# Shaping a nanobody against a clostridial ribonuclease P protein

A binder at this site has to grip a largely helical surface where lysines, a glutamate and small polar residues lie among aromatic and aliphatic side chains. The chemical problem is to cover the greasy parts without burying charged or polar groups that have no partner. The target is the protein component of ribonuclease P from Clostridia, and the binder is a 119-residue nanobody (VHH). All structures and binding outcomes here are computed predictions, not assay results.

Target sequence: MKNALKREKDFNYVFNKGKRVGCRTLTMVYAKSNELKVGFCVSKKHGKAVKRNYVKRVLRSAFHEYSKTLGDYYIAFIPKIRDTYCLKEISKDMQYLFSKENLFK

Starting nanobody: EVQLVESGGGVVQPGGSLRLSCAASGSISNILPSAWYRQAPGKQRELVALITAYGNTYSADSVKGRFTISRVNAKDTVYLQMNSLRPEDTALYYCYMRSLEGGRYIDYWGQGTLVTVSS

Structure prediction before any mutation:
Amino acid sequence: MKNALKREKDFNYVFNKGKRVGCRTLTMVYAKSNELKVGFCVSKKHGKAVKRNYVKRVLRSAFHEYSKTLGDYYIAFIPKIRDTYCLKEISKDMQYLFSKENLFK
Amino acid sequence: EVQLVESGGGVVQPGGSLRLSCAASGSISNILPSAWYRQAPGKQRELVALITAYGNTYSADSVKGRFTISRVNAKDTVYLQMNSLRPEDTALYYCYMRSLEGGRYIDYWGQGTLVTVSS
Repeated sequence: MKNALKREKDFNYVFNKGKRVGCRTLTMVYAKSNELKVGFCVSKKHGKAVKRNYVKRVLRSAFHEYSKTLGDYYIAFIPKIRDTYCLKEISKDMQYLFSKENLFK
Repeated sequence: EVQLVESGGGVVQPGGSLRLSCAASGSISNILPSAWYRQAPGKQRELVALITAYGNTYSADSVKGRFTISRVNAKDTVYLQMNSLRPEDTALYYCYMRSLEGGRYIDYWGQGTLVTVSS
């Protein structure tokens, strides 16, 4: 797995030390680190297993448009609760958040 | 082997304009983002502008309002329109593209085209 944020301690680090920034479809929590890692916080509130896997797939696809262009951060994305999750919308919102927080390298 | 080829660099006076072009020497399927980077002597390479597969754009604060990235519907050609050029914009400008081919991300870089802004 490429840039996955997997360990509970790494999630705890991001959530305890990170900056929270939101937009229409996403909340992003991030902290400076020595590598780029990303986690997608999709819970039962977002739907059943099939929908949760779809939402994760959309988030992962959108993130990987940018992964080469980002600096070294631990990042967690928490999607807002919505009926549908469009790749184009999510990608636009990720670009907005990365730009606003100066995460491009 | 596919290569990105930049063109349009040159010498221009302050306040002038240039339009950089970047094209692939062959076909690249499933291009995701394209971007322009620049590197001035003694400085780190920096992202200048980025366009996503869906047409969303980003420009660095240092060039916002002056530089515009765009892509032609052939998908293999990316432009950087540079207006109101300043001496600080002098740099080697690189084209970048990322593709997703057969489940793998492939990064393409150009050789760079030199832009010099001077009296």

Numbering runs sequentially along each chain rather than following an antibody scheme. Each variant is compared with the parent sequence, meaning the best design up to that point.

## p.Tyr54Arg

The binder's Tyr54, in CDR2, rests against target Leu87, Lys88 and Ser91. Arginine here is probably a poorer predicted binder, and the parent sequence stays. Arg54 still meets Leu87 and Lys88 but loses Ser91. A flexible, positively charged chain beside a lysine may be a poor substitute for a flat ring.

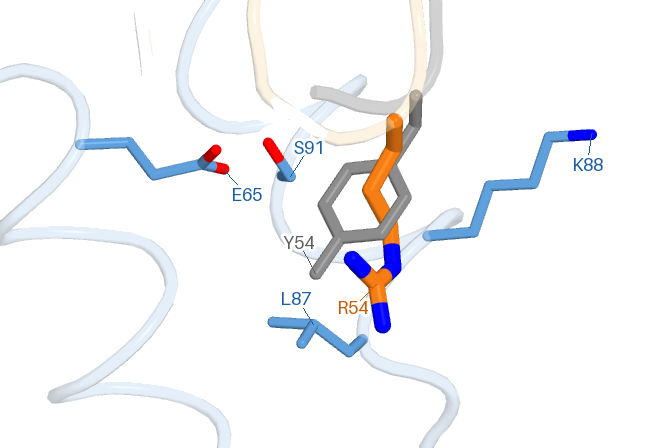
Close-up of p.Tyr54Arg with target Glu65, Leu87, Lys88 and Ser91, showing the old side chain in gray, the new in orange and target residues in blue. Only one of the repeated predictions is pictured each time, with dashes for its possible hydrogen bonds; the text follows the consensus of the predictions, so the two can differ.

## p.Ala53Arg + p.Tyr54Phe

In CDR2, Ala53 only grazes target Glu65, while Tyr54 covers Leu87, Lys88 and Ser91. The pair of changes is expected to enhance affinity, and both enter the parent sequence.

Arg53 forms a salt bridge with Glu65, hydrogen-bonds to it through its own backbone, and bonds to the backbone of target Ser61. Phe54 keeps the tyrosine's partners, and framework Leu47 gains a backbone hydrogen bond with target Lys105. The new charge pairing is a plausible source of the gain, but neither change is tested alone.

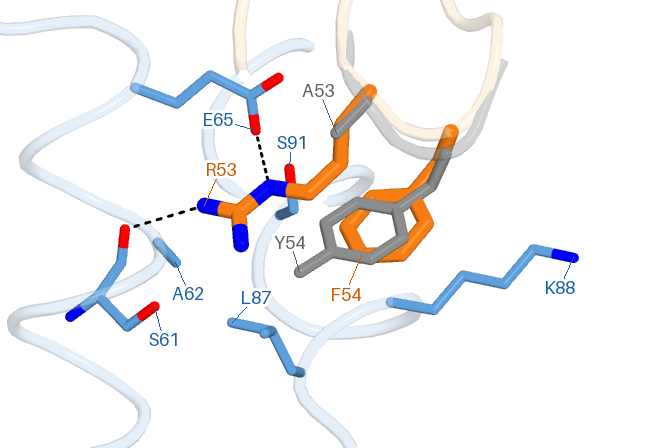
Close-up of p.Ala53Arg + p.Tyr54Phe with target Ser61, Ala62, Glu65, Leu87, Lys88 and Ser91.

## p.Leu32Val + p.Phe54Ile

CDR1 Leu32 brushes target Glu65, and Phe54 lies on Leu87, Lys88 and Ser91. This variant is predicted to weaken binding greatly and is dropped. Val32 settles against Glu65, but Ile54 misses Ser91, and Arg53 loses its salt bridge and its bond to Ser61. Removing the ring may unsettle its neighbor, though either change could contribute.

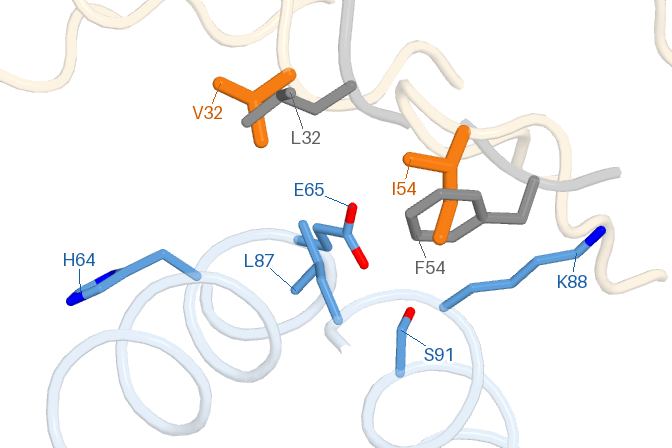
Close-up of p.Leu32Val + p.Phe54Ile with target His64, Glu65, Leu87, Lys88 and Ser91.

## p.Phe54Met

Here the ring covering target Leu87, Lys88 and Ser91 is the only thing replaced. Methionine is expected to reduce affinity, so Phe54 stays. Met54 loses Ser91, and the hydrogen bonds from binder Arg53 to Ser61 and from binder Thr57 to Gln95 disappear. Hydrophobicity alone seems insufficient without the ring's shape.

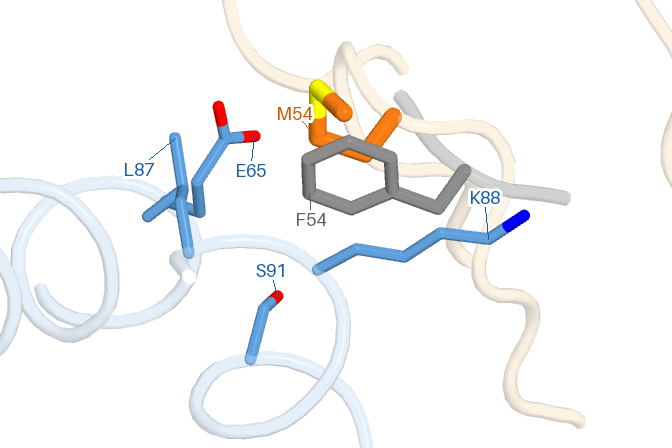
Close-up of p.Phe54Met with target Glu65, Leu87, Lys88 and Ser91.

## p.Pro33Phe + p.Phe54Leu

CDR1 Pro33 sits against target Glu65, and Phe54 against Leu87, Lys88 and Ser91. The combination is a much poorer predicted binder and is not kept. The nanobody cannot be placed reliably on the target, so there are no new contacts to read. Crowding at 33, loss of the ring at 54, or both could be responsible.

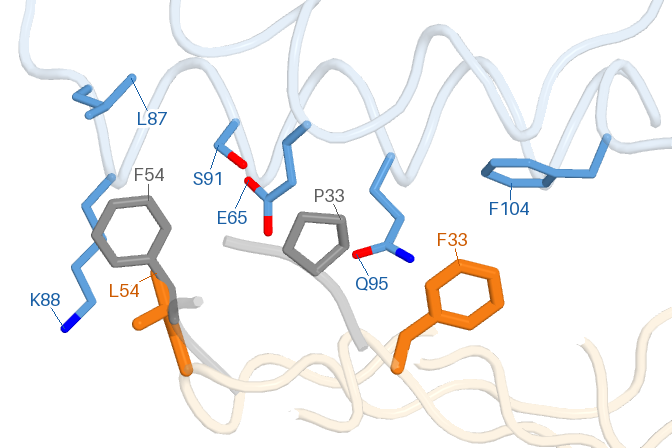
Close-up of p.Pro33Phe + p.Phe54Leu with target Glu65, Leu87, Lys88, Ser91, Gln95 and Phe104.

## p.Tyr58Val

Tyr58, in CDR2, leans on target Ser99 and Phe104. With valine, the nanobody is expected to be a far weaker binder, and the parent sequence stands. Val58 touches Gln95 and Phe104 but not Ser99, while binder Leu50 slips off Phe104. A short, branched side chain probably cannot span this patch as a ring does.

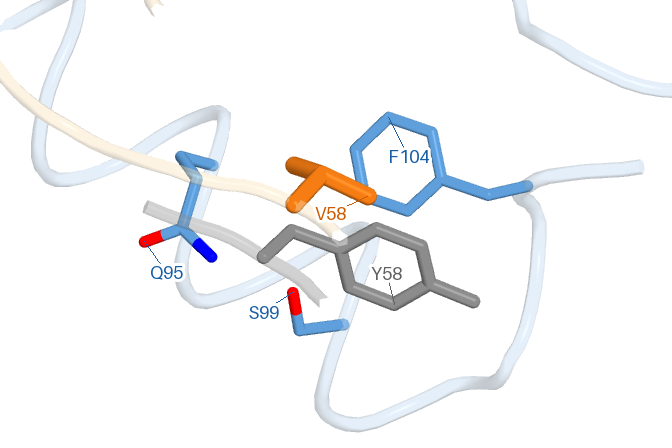
Close-up of p.Tyr58Val with target Gln95, Ser99 and Phe104.

## p.Tyr58His

The same tyrosine, lying against target Ser99 and Phe104, now becomes histidine. This change is predicted to strengthen binding and joins the parent sequence. His58 keeps both partners and adds a hydrogen bond to Ser99. The smaller ring appears to suit a mixed patch, offering a flat surface to the phenylalanine and a nitrogen to the serine.

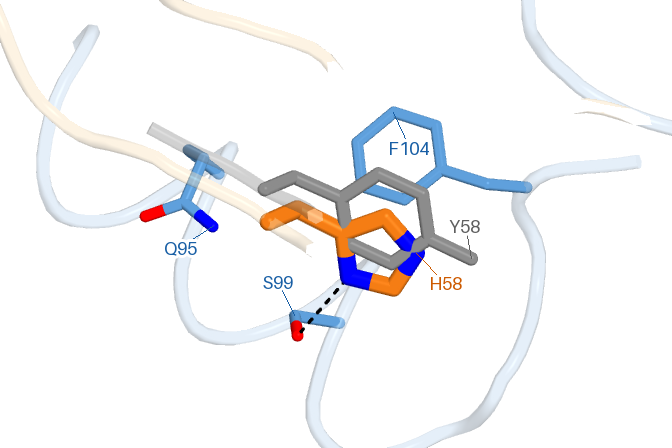
Close-up of p.Tyr58His with target Gln95, Ser99 and Phe104.

## p.Thr52Arg

CDR2 Thr52 nestles against target Tyr66 and Gln95. Arginine is expected to reduce affinity sharply and is discarded. No dependable binding arrangement emerges. One inference is that this position has too little room for a long, charged side chain.

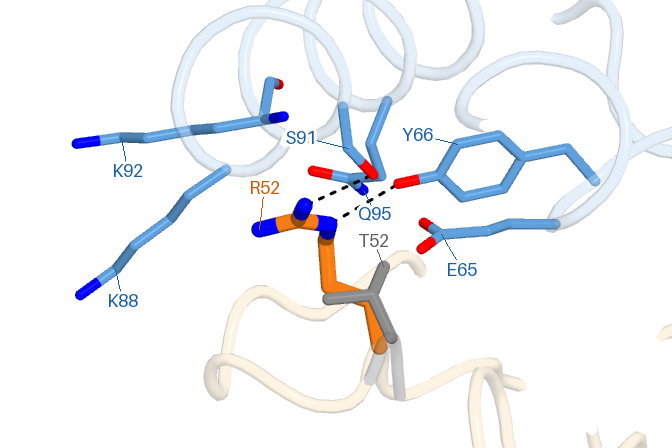
Close-up of p.Thr52Arg with target Glu65, Tyr66, Lys88, Ser91, Lys92 and Gln95.

## p.Leu50Asn

Leu50, in CDR2, makes a nonpolar contact with target Phe104. The asparagine variant is a much poorer predicted binder, so leucine remains. Asn50 hydrogen-bonds to Gln95 but leaves Phe104, and the binder's Leu47 and Arg53 lose their bonds to the backbones of Lys105 and Ser61. The new polar link apparently cannot repay the loss of hydrophobic contact.

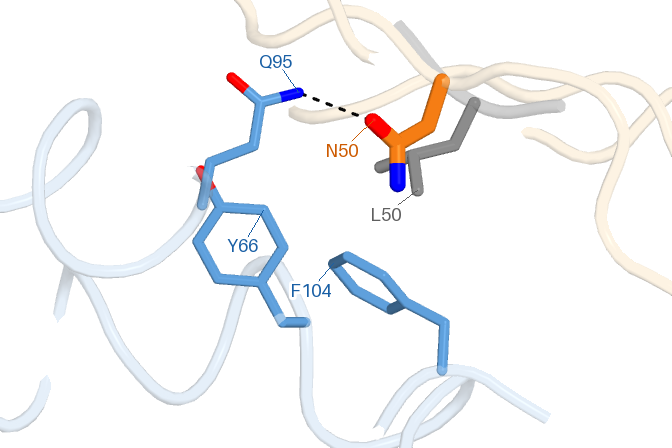
Close-up of p.Leu50Asn with target Tyr66, Gln95 and Phe104.

## p.Phe54Leu

Leucine, this time alone, replaces the ring on target Leu87, Lys88 and Ser91. Binding is predicted to weaken greatly, and the parent sequence is unchanged. Leu54 misses Ser91, while Arg53 loses its bond to Ser61 and its packing against Glu65. Every nonaromatic residue tried at 54 loses Ser91, suggesting that a ring both fills this patch and helps position the loop.

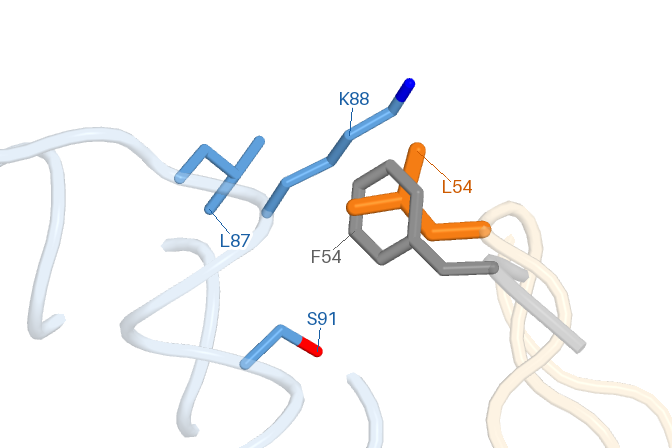
Close-up of p.Phe54Leu with target Leu87, Lys88 and Ser91.

## p.Tyr105Thr

The binder's Tyr105, in CDR3, lies against target His64. Threonine is expected to give a weaker binder and is not carried forward. Thr105 hardly reaches His64, so the likely cost is the broad contact between the rings.

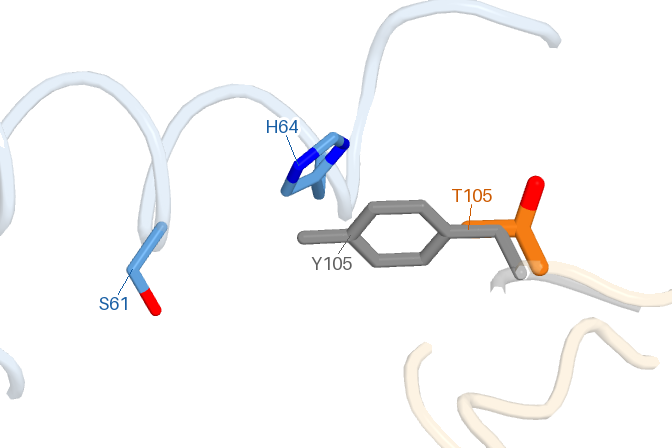
Close-up of p.Tyr105Thr with target Ser61 and His64.

## p.Arg53His + p.Thr57Ser

Arg53 bridges to target Glu65 and bonds to the Ser61 backbone, while the backbone of Thr57 bonds to Gln95. Together the changes are expected to reduce affinity, and neither is kept. Ser57 preserves the Gln95 bond. His53 hydrogen-bonds to Glu65 but lacks the salt bridge and the Ser61 link. Arginine's reach and charge probably matter, although the serine's effect is not isolated.

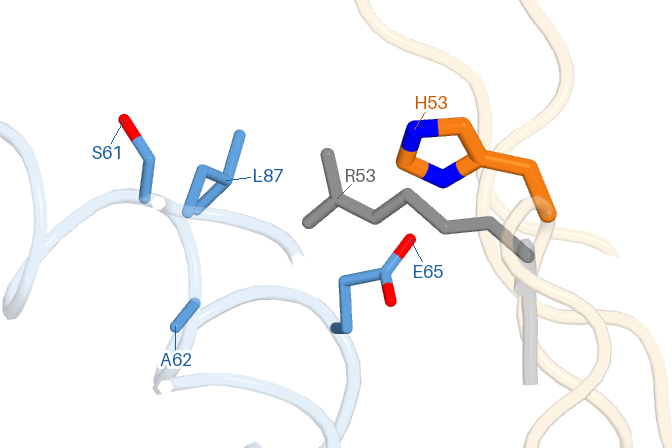
Close-up of p.Arg53His with target Ser61, Ala62, Glu65 and Leu87.

## p.Pro33Tyr

Pro33 presents a compact ring to target Glu65. Tyrosine makes a far poorer predicted binder and is rejected. Tyr33 lies against Tyr66 and Thr69 instead, and the nanobody shifts on the target. Despite new contacts elsewhere, Arg53 loses hydrogen bonds to Ser61 and Glu65, and Leu47 its bond to Lys105. The added bulk seems to push the interface out of register.

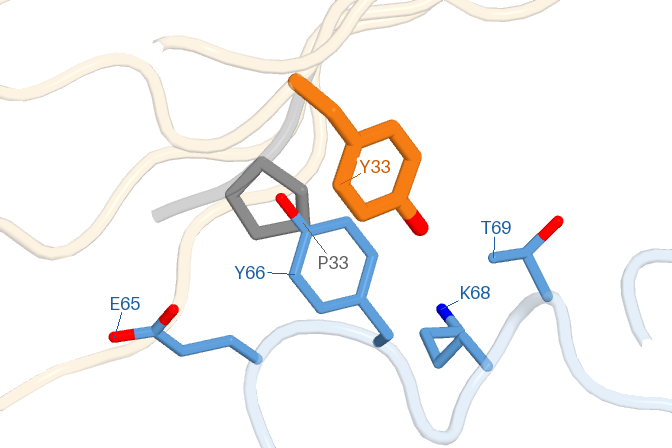
Close-up of p.Pro33Tyr with target Glu65, Tyr66, Lys68 and Thr69.

## p.Asp107Thr

CDR3 Asp107 makes only glancing contact with target Lys68. Threonine is predicted to weaken binding severely, so aspartate stays. Thr107 has no lasting contact with the target, and binder Arg98 now rests on Lys68. These contacts do not explain so large an effect. The negative charge may offset nearby positive groups or support the shape of CDR3.

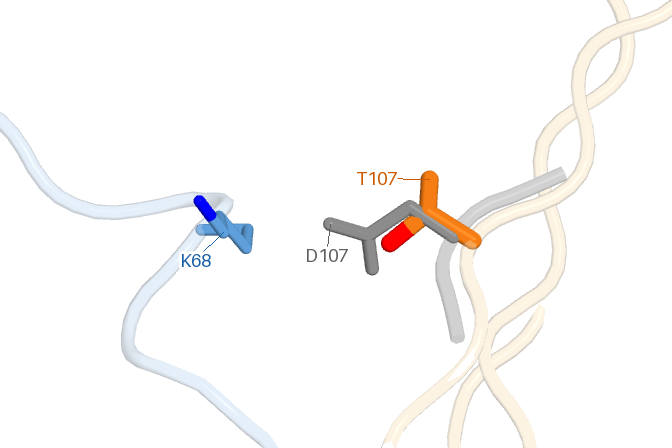
Close-up of p.Asp107Thr with target Lys68.

## p.Leu50Lys

Lysine replaces the leucine that touches target Phe104. The variant is expected to be a much weaker binder and is set aside. Its position on the target is too uncertain to interpret. As with asparagine, a polar group, here also charged, probably suits this greasy spot badly.

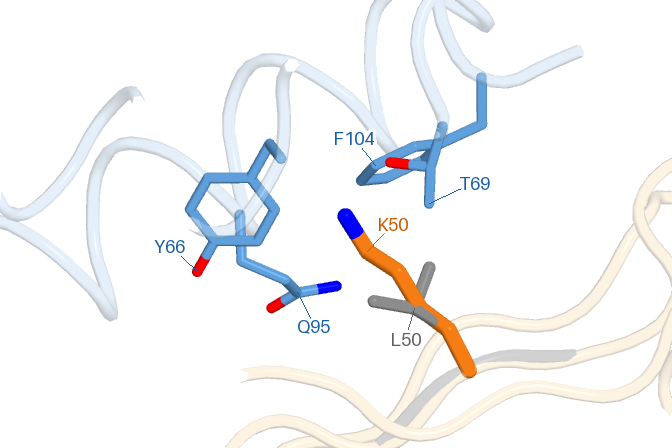
Close-up of p.Leu50Lys laid onto the earlier design's pose, with target Tyr66, Thr69, Gln95 and Phe104.

## p.Pro33Ala

The proline against target Glu65 now becomes alanine. This variant is a better predicted binder and becomes the parent sequence. Ala33 keeps the Glu65 contact, binder Thr52 moves from Gln95 to Glu65, and Leu47 reaches Thr69. Arg53 gains a further hydrogen bond to Ser61 while giving up its backbone bond to Glu65. A small residue may let the neighboring loops settle, which fits the poor showing of both variants with an aromatic ring here.

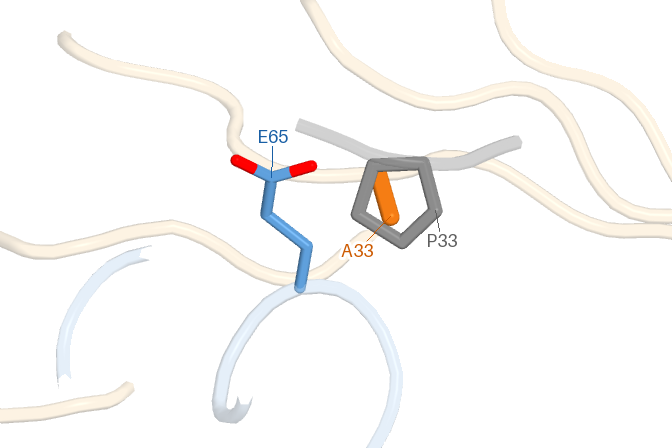
Close-up of p.Pro33Ala with target Glu65.

## p.Leu32Ile + p.Leu50Pro

Leu32 touches target Glu65, and Leu50 sits against Tyr66 and Phe104. Predicted affinity is essentially unchanged, and the parent sequence is retained. Ile32 stays on Glu65, while Pro50 keeps Phe104 and trades Tyr66 for Thr69. Hydrogen bonds to the Lys105 and Ser61 backbones are lost, but binder Tyr37 gains one to the Lys68 backbone. Position 50 may tolerate proline, at least alongside Ile32, because it stays nonpolar and in touch with Phe104.

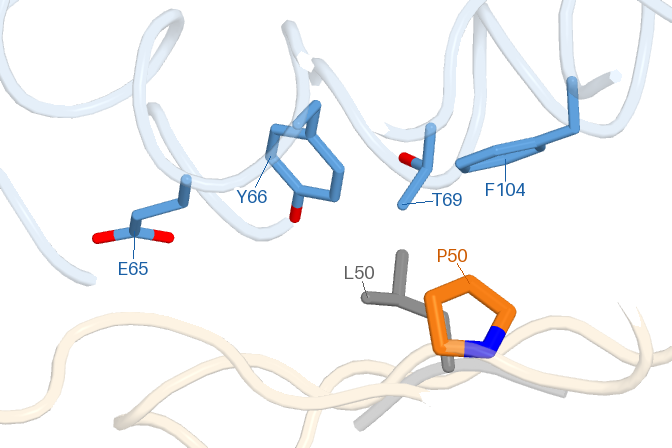
Close-up of p.Leu50Pro with target Glu65, Tyr66, Thr69 and Phe104.

## The resulting nanobody

The best design carries p.Pro33Ala + p.Ala53Arg + p.Tyr54Phe + p.Tyr58His. It is expected to be a far stronger binder than the starting nanobody, and its interface is modelled with confidence.

Final sequence: EVQLVESGGGVVQPGGSLRLSCAASGSISNILASAWYRQAPGKQRELVALITRFGNTHSADSVKGRFTISRVNAKDTVYLQMNSLRPEDTALYYCYMRSLEGGRYIDYWGQGTLVTVSS

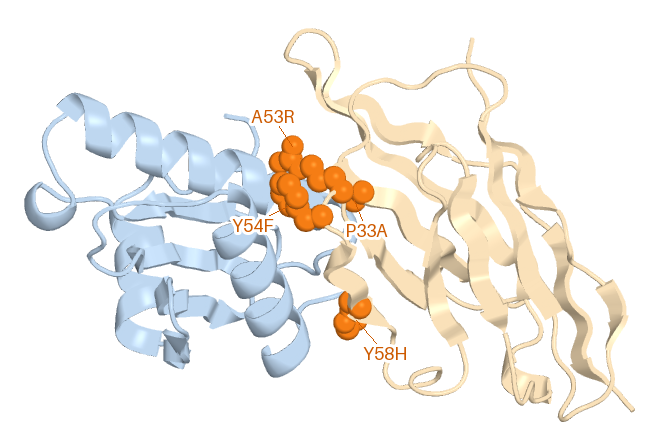
The whole final complex, with the target pale blue, the binder pale orange and side chains that differ from the start as orange spheres.

## What this target wants from a binder

The predictions favor an interface carried mainly by CDR2. At binder position 53 they favor a long, positive side chain that pairs with target Glu65 and reaches Ser61. Position 54 suits an aromatic ring across Leu87, Lys88 and Ser91. Position 58 suits histidine, which touches Phe104 while hydrogen-bonding to Ser99, and position 50 a nonpolar residue against Phe104.

Around this core, the predictions favor a small residue at 33, the compact threonine at 52, tyrosine at 105 against target His64, and aspartate at 107 despite its minimal contact. Binder Leu47, Asn56 and Arg98 also make hydrogen bonds in the final model, but no variant tests them.

The changes to avoid, by these predictions, are bulk at 33 or 52, polar or charged groups at 50, loss of the ring at 54, 58 or 105, and loss of the charge at 107. A new hydrogen bond appears most useful when the surrounding packing survives, as it does with His58 and does not with Asn50.